The site on this DUF4783 domain-containing protein from Bacteroidota poses a mixed chemical problem. Aromatic and aliphatic side chains lie on its strands among acidic and basic ones, so a binder must cover greasy surface while accommodating the charges nearby. The binder here is an antibody Fv.

Target sequence: MHLIFSLMTAIALSIGVGEIPYAAIERGFETNNPSEIVKYGKEKILINVLGKEGAYSQSQAGLILKDFFTKNPGSKFDFYFKGKESSDGSFAIGNYASRGQEFRVTVHFKKLGSDYKIESLTIENS

Starting design: VH: EVKLLESGGGLVQPGGSQKLSCAASGFTFSRHVMSWVRQAPGKGLEWIGEIAFEEGFANYTPSLKDKFIISRDNAKNTLYLQMSKVRSEDTALYYCARNRPRPIEYWGQGTTLTVSS VL: DIVMTQAAFSNPVTLGTSASISCRSSKSLVKSNGTTYLYWYLQKPGQSPQLLIYQASNRASGVPDRFSSSGSGTDFTLRISRVEAEDVGVYYCAQMLETPFTFGGGTKLEIK

Computed backbone of the complex, before any changes:
Amino acid sequence: MHLIFSLMTAIALSIGVGEIPYAAIERGFETNNPSEIVKYGKEKILINVLGKEGAYSQSQAGLILKDFFTKNPGSKFDFYFKGKESSDGSFAIGNYASRGQEFRVTVHFKKLGSDYKIESLTIENS
Amino acid sequence: EVKLLESGGGLVQPGGSQKLSCAASGFTFSRHVMSWVRQAPGKGLEWIGEIAFEEGFANYTPSLKDKFIISRDNAKNTLYLQMSKVRSEDTALYYCARNRPRPIEYWGQGTTLTVSS
Amino acid sequence: DIVMTQAAFSNPVTLGTSASISCRSSKSLVKSNGTTYLYWYLQKPGQSPQLLIYQASNRASGVPDRFSSSGSGTDFTLRISRVEAEDVGVYYCAQMLETPFTFGGGTKLEIK
Repeated sequence: MHLIFSLMTAIALSIGVGEIPYAAIERGFETNNPSEIVKYGKEKILINVLGKEGAYSQSQAGLILKDFFTKNPGSKFDFYFKGKESSDGSFAIGNYASRGQEFRVTVHFKKLGSDYKIESLTIENS
Repeated sequence: EVKLLESGGGLVQPGGSQKLSCAASGFTFSRHVMSWVRQAPGKGLEWIGEIAFEEGFANYTPSLKDKFIISRDNAKNTLYLQMSKVRSEDTALYYCARNRPRPIEYWGQGTTLTVSS
Repeated sequence: DIVMTQAAFSNPVTLGTSASISCRSSKSLVKSNGTTYLYWYLQKPGQSPQLLIYQASNRASGVPDRFSSSGSGTDFTLRISRVEAEDVGVYYCAQMLETPFTFGGGTKLEIK
């Protein structure tokens, strides 16, 4: 218990203010956990999942991702391109694998104050 | 089939500029991260940088960042490498490469840049 | 930057015997998800590099099973069983965990 708590605390400190939460978002995809992803979003997130496009609240975006993971379960994801951080934001591109299918995931980050928030998330067939 | 064809090499004077091109076919160019890699005569491989398919973001080997600009024209399926202030150490075979589905799996034949002494 | 270190030459090998090529990284190439971002390339004389092994242990399409890779987070070995004449060339290890991506200096495999 104490060791696990200490590790979680150390991870949180290492992520720190001003860092993009790549590892947390990767874990969200790897565990098919929408809430682990959308909690890093702006109040409204621009979503495009296989052509289903719109601006959604975190909870609505979570439901869209839940539906995607239900139809496309998987455990492998990695960001293979990470854009350089800037005052305007950044973006990253990842690959999500589900039962022999691969999906390209593009995430744009906006810098808001000292934190980076997900502004948009796109999932399309590779 | 995936094809990558570099061009634009040749002889350049020290301090000069050159722009290399890479024509791509056999895949959806606008959806792929692309890379440049070079190999000086008798030397190993050196990654120059990569460019994303949207908005033209590029990452570079830090020592090359101020000399080289990677760009792309998705309408023409073409990747570019703009080089400035070249020196003899920039003499190399320059490869164009595609970064998916596996990192740097598809390579062109290369084009040779020779910087005269 | 992550430095990848290889010896420039292997000892020349007899056809049909095994060869090993070593590679060392200055930093662990294992990501928190357990994936190891180590890659092996072969450049045959006069040719472009070709991918042999991706993510430390997976053979690329068309690569014979006599090629295998093993190792820990910083020390890696490419093993070639039953070396054939077509295996001649320079073998590069590479890391693609973080940019700038970096290659080892290459190890030349020679046949006696």

All structures and binding outcomes below come from computation, and none has been measured. Antibody residues are marked VH or VL and numbered sequentially along each chain, not by an antibody scheme. Each step tests a mutation against the template, the best design so far.

## Step 1: VH 50

What does VH Glu50Arg do, given that the glutamate lies against target Phe81?

Prediction: The variant ranks far lower, with no reliable binding pose. The longer, oppositely charged arginine may not fit beside the ring.

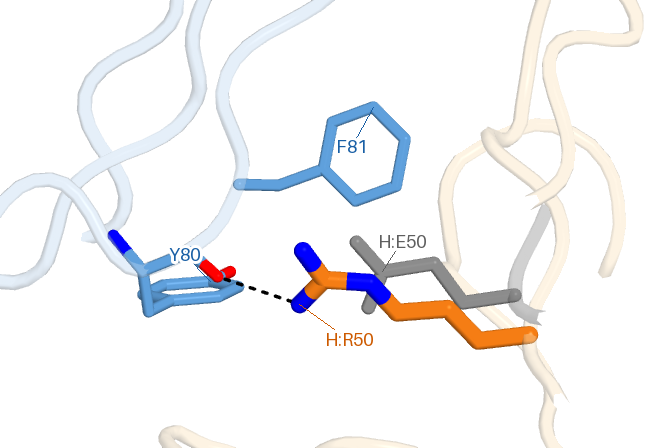
VH Glu50Arg near target Tyr80 and Phe81, with the old side chain gray, the new one orange and target residues blue. In every panel, a dashed line is a polar contact in that particular model; the text counts only contacts that most of the models share.

## Step 2: VH 59

The asparagine here hydrogen-bonds to the backbone of target Lys82. How does VH Asn59Tyr fare?

Prediction: It ranks higher and becomes the template. Tyrosine keeps that bond and also rests against target Phe81 and Lys82, so the added packing probably helps. Elsewhere, VH Phe57 reaches target Gly83, and VH Arg102 forms a salt bridge with target Glu102.

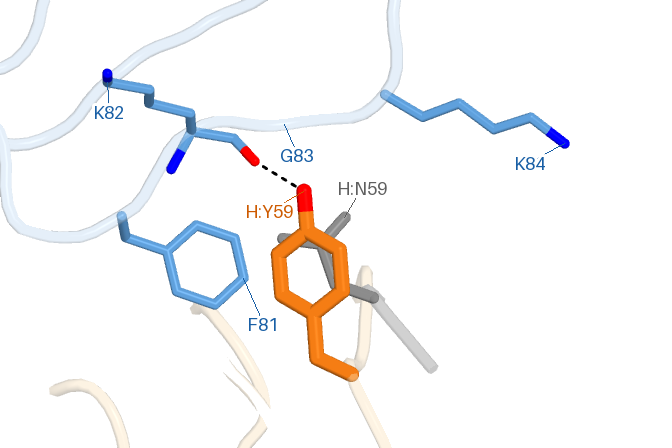
VH Asn59Tyr with target Phe81, Lys82, Gly83 and Lys84.

## Step 3: VH 33

What follows from VH Val33Trp, where the valine touches target Phe81?

Prediction: Binding is predicted to weaken sharply, and no convincing complex emerges. The indole is probably too bulky for the space valine fills.

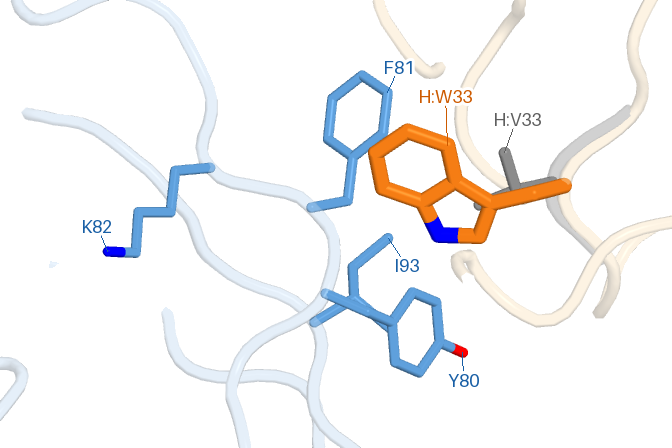
VH Val33Trp overlaid on the template's pose, near target Tyr80, Phe81 and Ile93.

## Step 4: VH 52

This alanine nestles against target Phe81 and Phe91. What is the effect of VH Ala52Ser?

Prediction: The design ranks far lower and its placement becomes uncertain. Serine is only a little larger, so the likely cost is a hydroxyl left without a partner between two nonpolar rings.

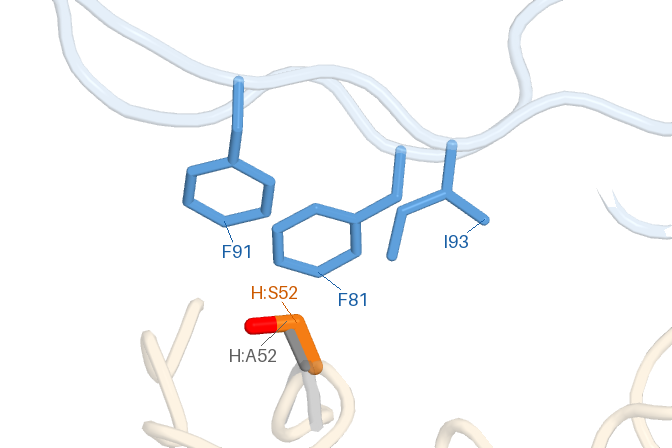
VH Ala52Ser overlaid on the template's pose, near target Phe81, Phe91 and Ile93.

## Step 5: VH 31

VH Arg31 makes a salt bridge with target Glu124, a hydrogen bond to Thr106 and a backbone hydrogen bond to Arg104, whose like charge is close by. What does VH Arg31Tyr do?

Prediction: It is predicted to impair binding severely, leaving no dependable pose. Losing the salt bridge plausibly outweighs any relief from repulsion.

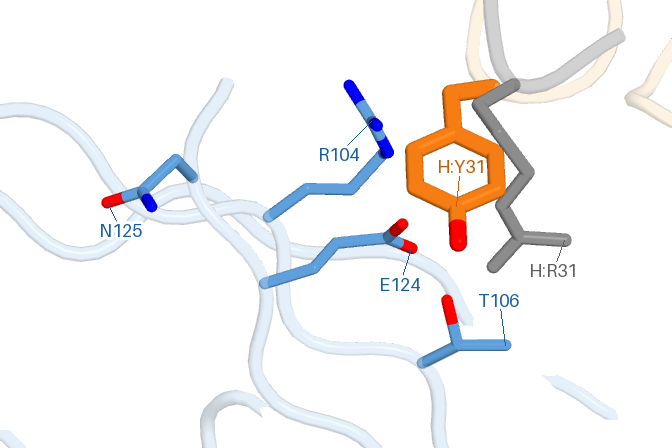
VH Arg31Tyr overlaid on the template's pose, near target Arg104, Thr106 and Glu124.

## Step 6: VH 101

How does VH Pro101Arg compare, when the proline sits against target Asn95 and Glu102?

Prediction: It ranks far lower, without a trustworthy pose despite the nearby acid. Proline may hold CDR-H3 in a shape that flexible arginine cannot maintain.

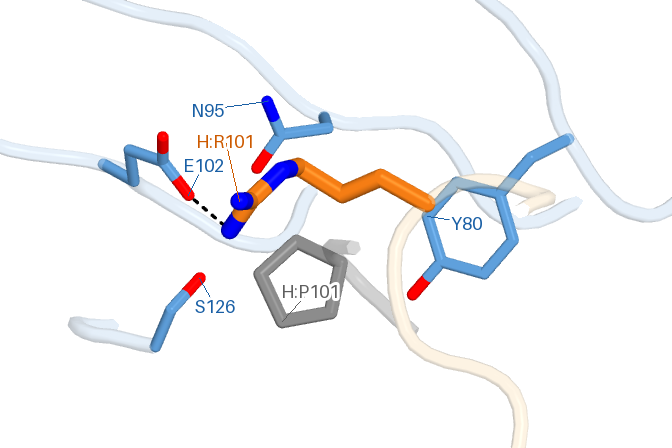
VH Pro101Arg with target Tyr80, Asn95, Glu102 and Ser126.

## Step 7: VH 57

The phenylalanine here spans target Phe81, Gly83, Lys84 and Phe91. What comes of VH Phe57Asn?

Prediction: Modelled binding weakens greatly, and the antibody finds no clear position. A polar amide is probably a poor cover for the two target rings.

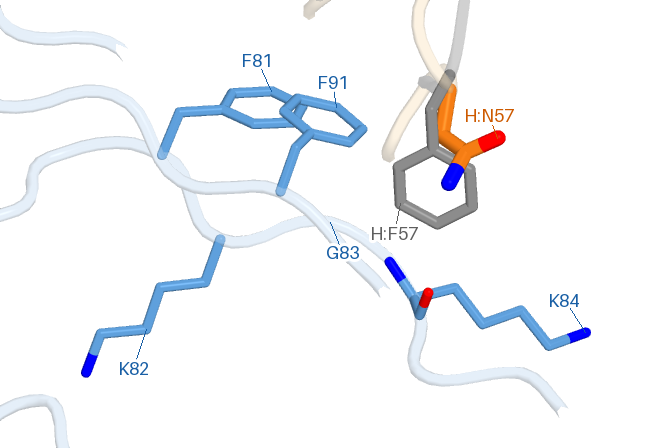
VH Phe57Asn overlaid on the template's pose, near target Phe81, Gly83, Lys84 and Phe91.

## Step 8: VH 55

What happens with VH Glu55Pro, which replaces a glutamate resting on target Phe91?

Prediction: The ranking is about level, and the template stays. Proline makes no consistent target contact, suggesting that the glutamate contributes little. VL Lys31 gains a salt bridge to target Asp78, while VH Arg102 loses its own to target Glu102.

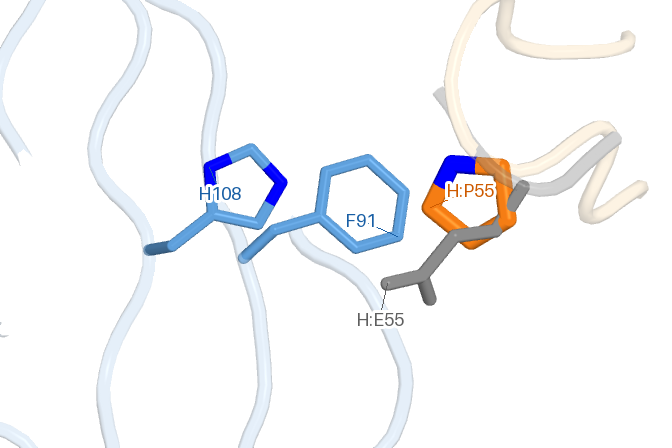
VH Glu55Pro with target Phe91 and His108.

## Step 9: VH 31

How does VH Arg31Lys fare in place of the arginine that engages target Arg104, Thr106 and Glu124?

Prediction: It ranks lower. Lysine keeps the Glu124 salt bridge and leans on Arg104, but the hydrogen bonds to Arg104 and Thr106 disappear. Although VL Lys31 gains a bridge to target Asp78, charge alone seems unable to replace arginine's reach and multiple hydrogen-bond donors.

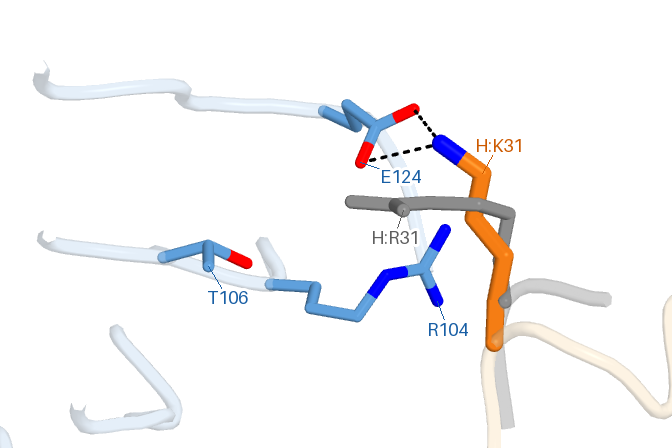
VH Arg31Lys with target Arg104, Thr106 and Glu124.

## Step 10: VH 31

And VH Arg31Trp, which puts an indole where arginine meets target Arg104, Thr106 and Glu124?

Prediction: This variant ranks far lower, with no credible pose. As with tyrosine, a bulky neutral ring cannot pair with the charge of Glu124, which likely contributes to the drop.

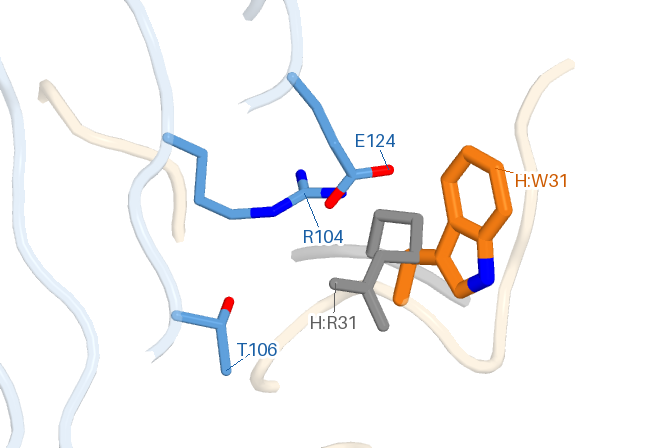
VH Arg31Trp with target Arg104, Thr106 and Glu124.

## Step 11: VH 54

This glutamate lies against target Phe91, Thr106 and His108. What does VH Glu54Ile bring?

Prediction: The mutation is predicted to strengthen binding and joins VH Asn59Tyr in the template. Isoleucine retains Phe91 and His108 but trades Thr106 for Ile93, and a hydrocarbon probably suits this greasy patch better than a carboxylate. The bridge from VL Lys31 to target Asp78 also appears.

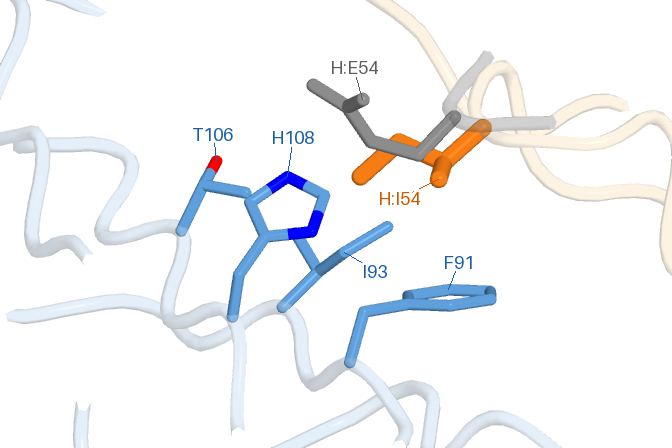
VH Glu54Ile with target Phe91, Ile93, Thr106 and His108.

## Step 12: VH 57

What is the result of VH Phe57Val, shrinking the side chain that covers target Phe81, Gly83, Lys84 and Phe91?

Prediction: It ranks higher and is carried forward. Valine keeps all those partners except Gly83, and VH Tyr59 now reaches target Lys84. However, VL Lys31 and VL Tyr37 lose their bonds to target Asp78, as does VH Arg100 to the target Tyr80 backbone, so contacts only partly explain the gain. Taken with the asparagine result, nonpolar character seems to matter more than size.

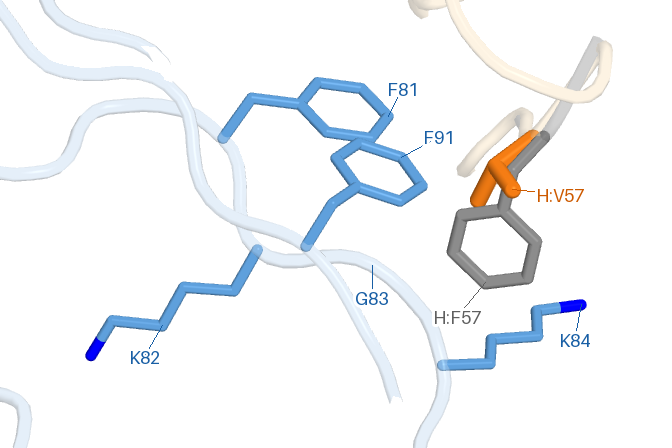
VH Phe57Val with target Phe81, Gly83, Lys84 and Phe91.

## Step 13: VH 59

VH Tyr59 now touches target Phe81 and Lys84 and bonds to the Lys82 backbone. What does the reversion VH Tyr59Asn do?

Prediction: The design ranks far lower. Asparagine keeps the backbone bond and touches Phe81, but both it and VH Val57 miss Lys84. New hydrogen bonds elsewhere, to target His108 and Asp78, apparently cannot make up for the ring's broad surface.

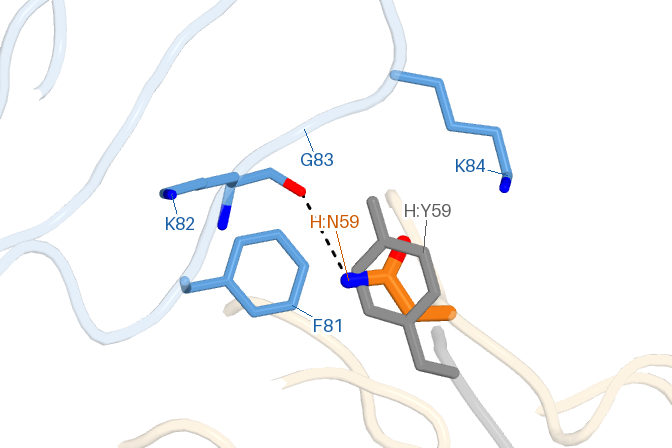
VH Tyr59Asn with target Phe81, Lys82, Gly83 and Lys84.

## Step 14: VH 53

How does VH Phe53Leu affect a position that presses on target Ile93 and Arg104?

Prediction: It is predicted to impair binding heavily, and no pose is well supported. Leucine is still hydrophobic but lacks a flat aromatic face, which may be needed against the arginine's guanidinium group.

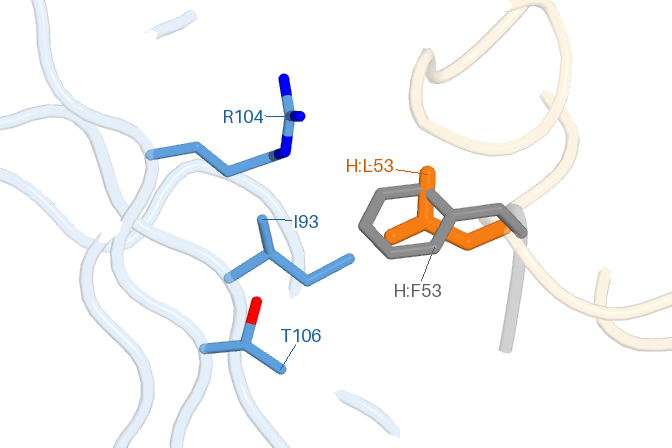
VH Phe53Leu overlaid on the template's pose, near target Ile93, Arg104 and Thr106.

## Step 15: VH 33

The valine here now contacts target Tyr80 and Phe81. What about VH Val33Leu?

Prediction: Leucine ranks lower while touching the same two rings. The bonds to target Asp78 and Tyr80 lost in step 12 return, and VL Asn33 loses its hydrogen bond to target Glu30. These shifts offer no clear explanation, though the tryptophan result also suggests limited room.

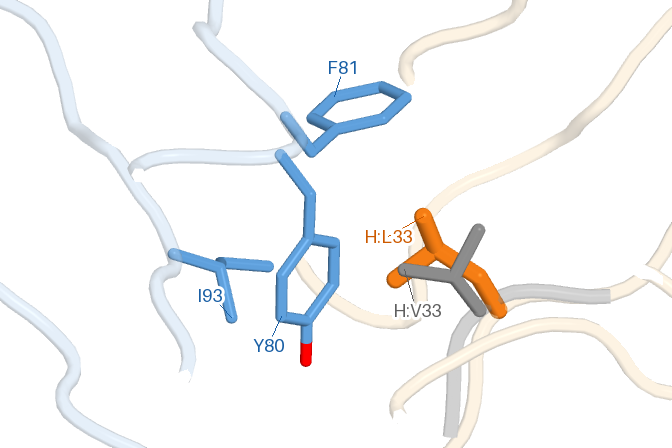
VH Val33Leu with target Tyr80, Phe81 and Ile93.

## Step 16: VH 59

What does VH Tyr59Gln do where tyrosine meets target Phe81, Lys84 and the Lys82 backbone?

Prediction: Binding is predicted to weaken greatly. Glutamine retains only the Phe81 contact, and VH Arg31 loses its backbone hydrogen bond to target Arg104. Neither amide seems able to supply tyrosine's combination of packing and hydrogen bonding.

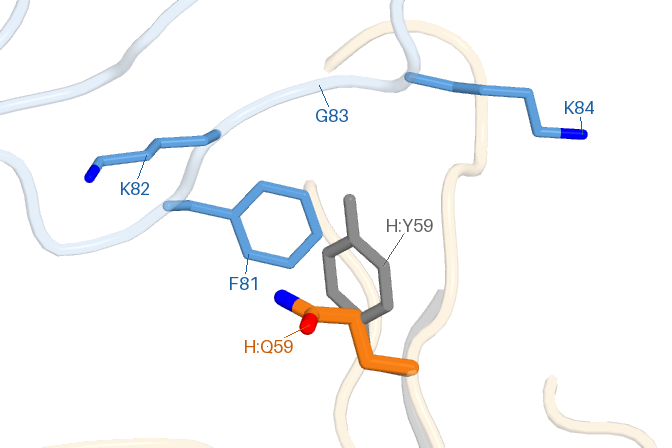
VH Tyr59Gln with target Phe81, Lys82, Gly83 and Lys84.

## Step 17: VH 31

In this template, VH Arg31 pairs with target Glu124 and makes a backbone hydrogen bond to Arg104. How does VH Arg31Pro fare?

Prediction: It ranks far lower, and the complex cannot be placed reliably. Proline removes the positive charge and may also distort CDR-H1.

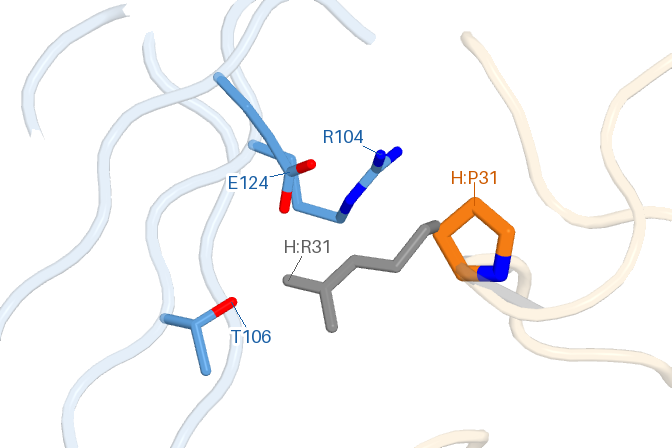
VH Arg31Pro overlaid on the template's pose, near target Arg104, Thr106 and Glu124.

## The resulting design

The best design overall is the template from step 12, carrying VH Glu54Ile + Phe57Val + Asn59Tyr, all in CDR-H2. It ranks far higher than the start, and its interface is predicted with confidence.

Final sequence: VH: EVKLLESGGGLVQPGGSQKLSCAASGFTFSRHVMSWVRQAPGKGLEWIGEIAFIEGVAYYTPSLKDKFIISRDNAKNTLYLQMSKVRSEDTALYYCARNRPRPIEYWGQGTTLTVSS VL: DIVMTQAAFSNPVTLGTSASISCRSSKSLVKSNGTTYLYWYLQKPGQSPQLLIYQASNRASGVPDRFSSSGSGTDFTLRISRVEAEDVGVYYCAQMLETPFTFGGGTKLEIK

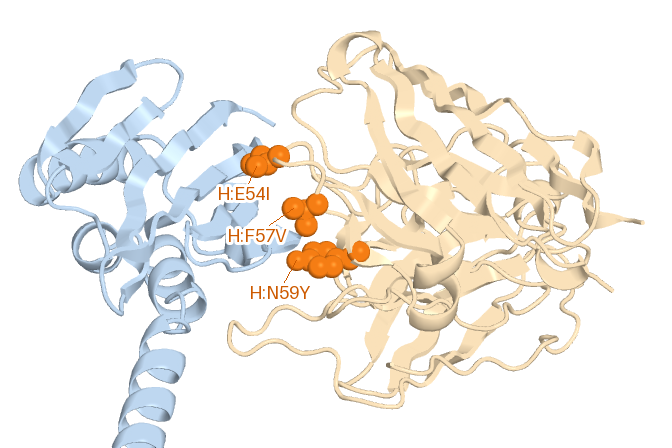
The whole final complex, with the target pale blue, the binder pale orange and side chains that differ from the start as orange spheres.

## What this target wants

The predictions favor close, mostly nonpolar cover for target Tyr80, Phe81, Phe91 and Ile93. That means compact valine at VH 33, alanine at VH 52, isoleucine at VH 54 and valine at VH 57. Aromatic rings are preferred at two positions: VH Phe53 against target Ile93 and Arg104, and VH Tyr59 against target Phe81 and Lys84, with a hydrogen bond to the Lys82 backbone.

Among the charges, arginine at VH 31 is the favored partner for target Glu124. VL Lys31 and VL Asn33 engage target Glu26 and Glu30, though neither is tested by mutation. VH 55 tolerates proline.

The predictions argue against larger residues at VH 33, a hydroxyl at VH 52, leucine at VH 53, amides at VH 57 or VH 59, and arginine in place of VH Glu50 or VH Pro101. At VH 31, even lysine is less favored, and neutral residues fare much worse.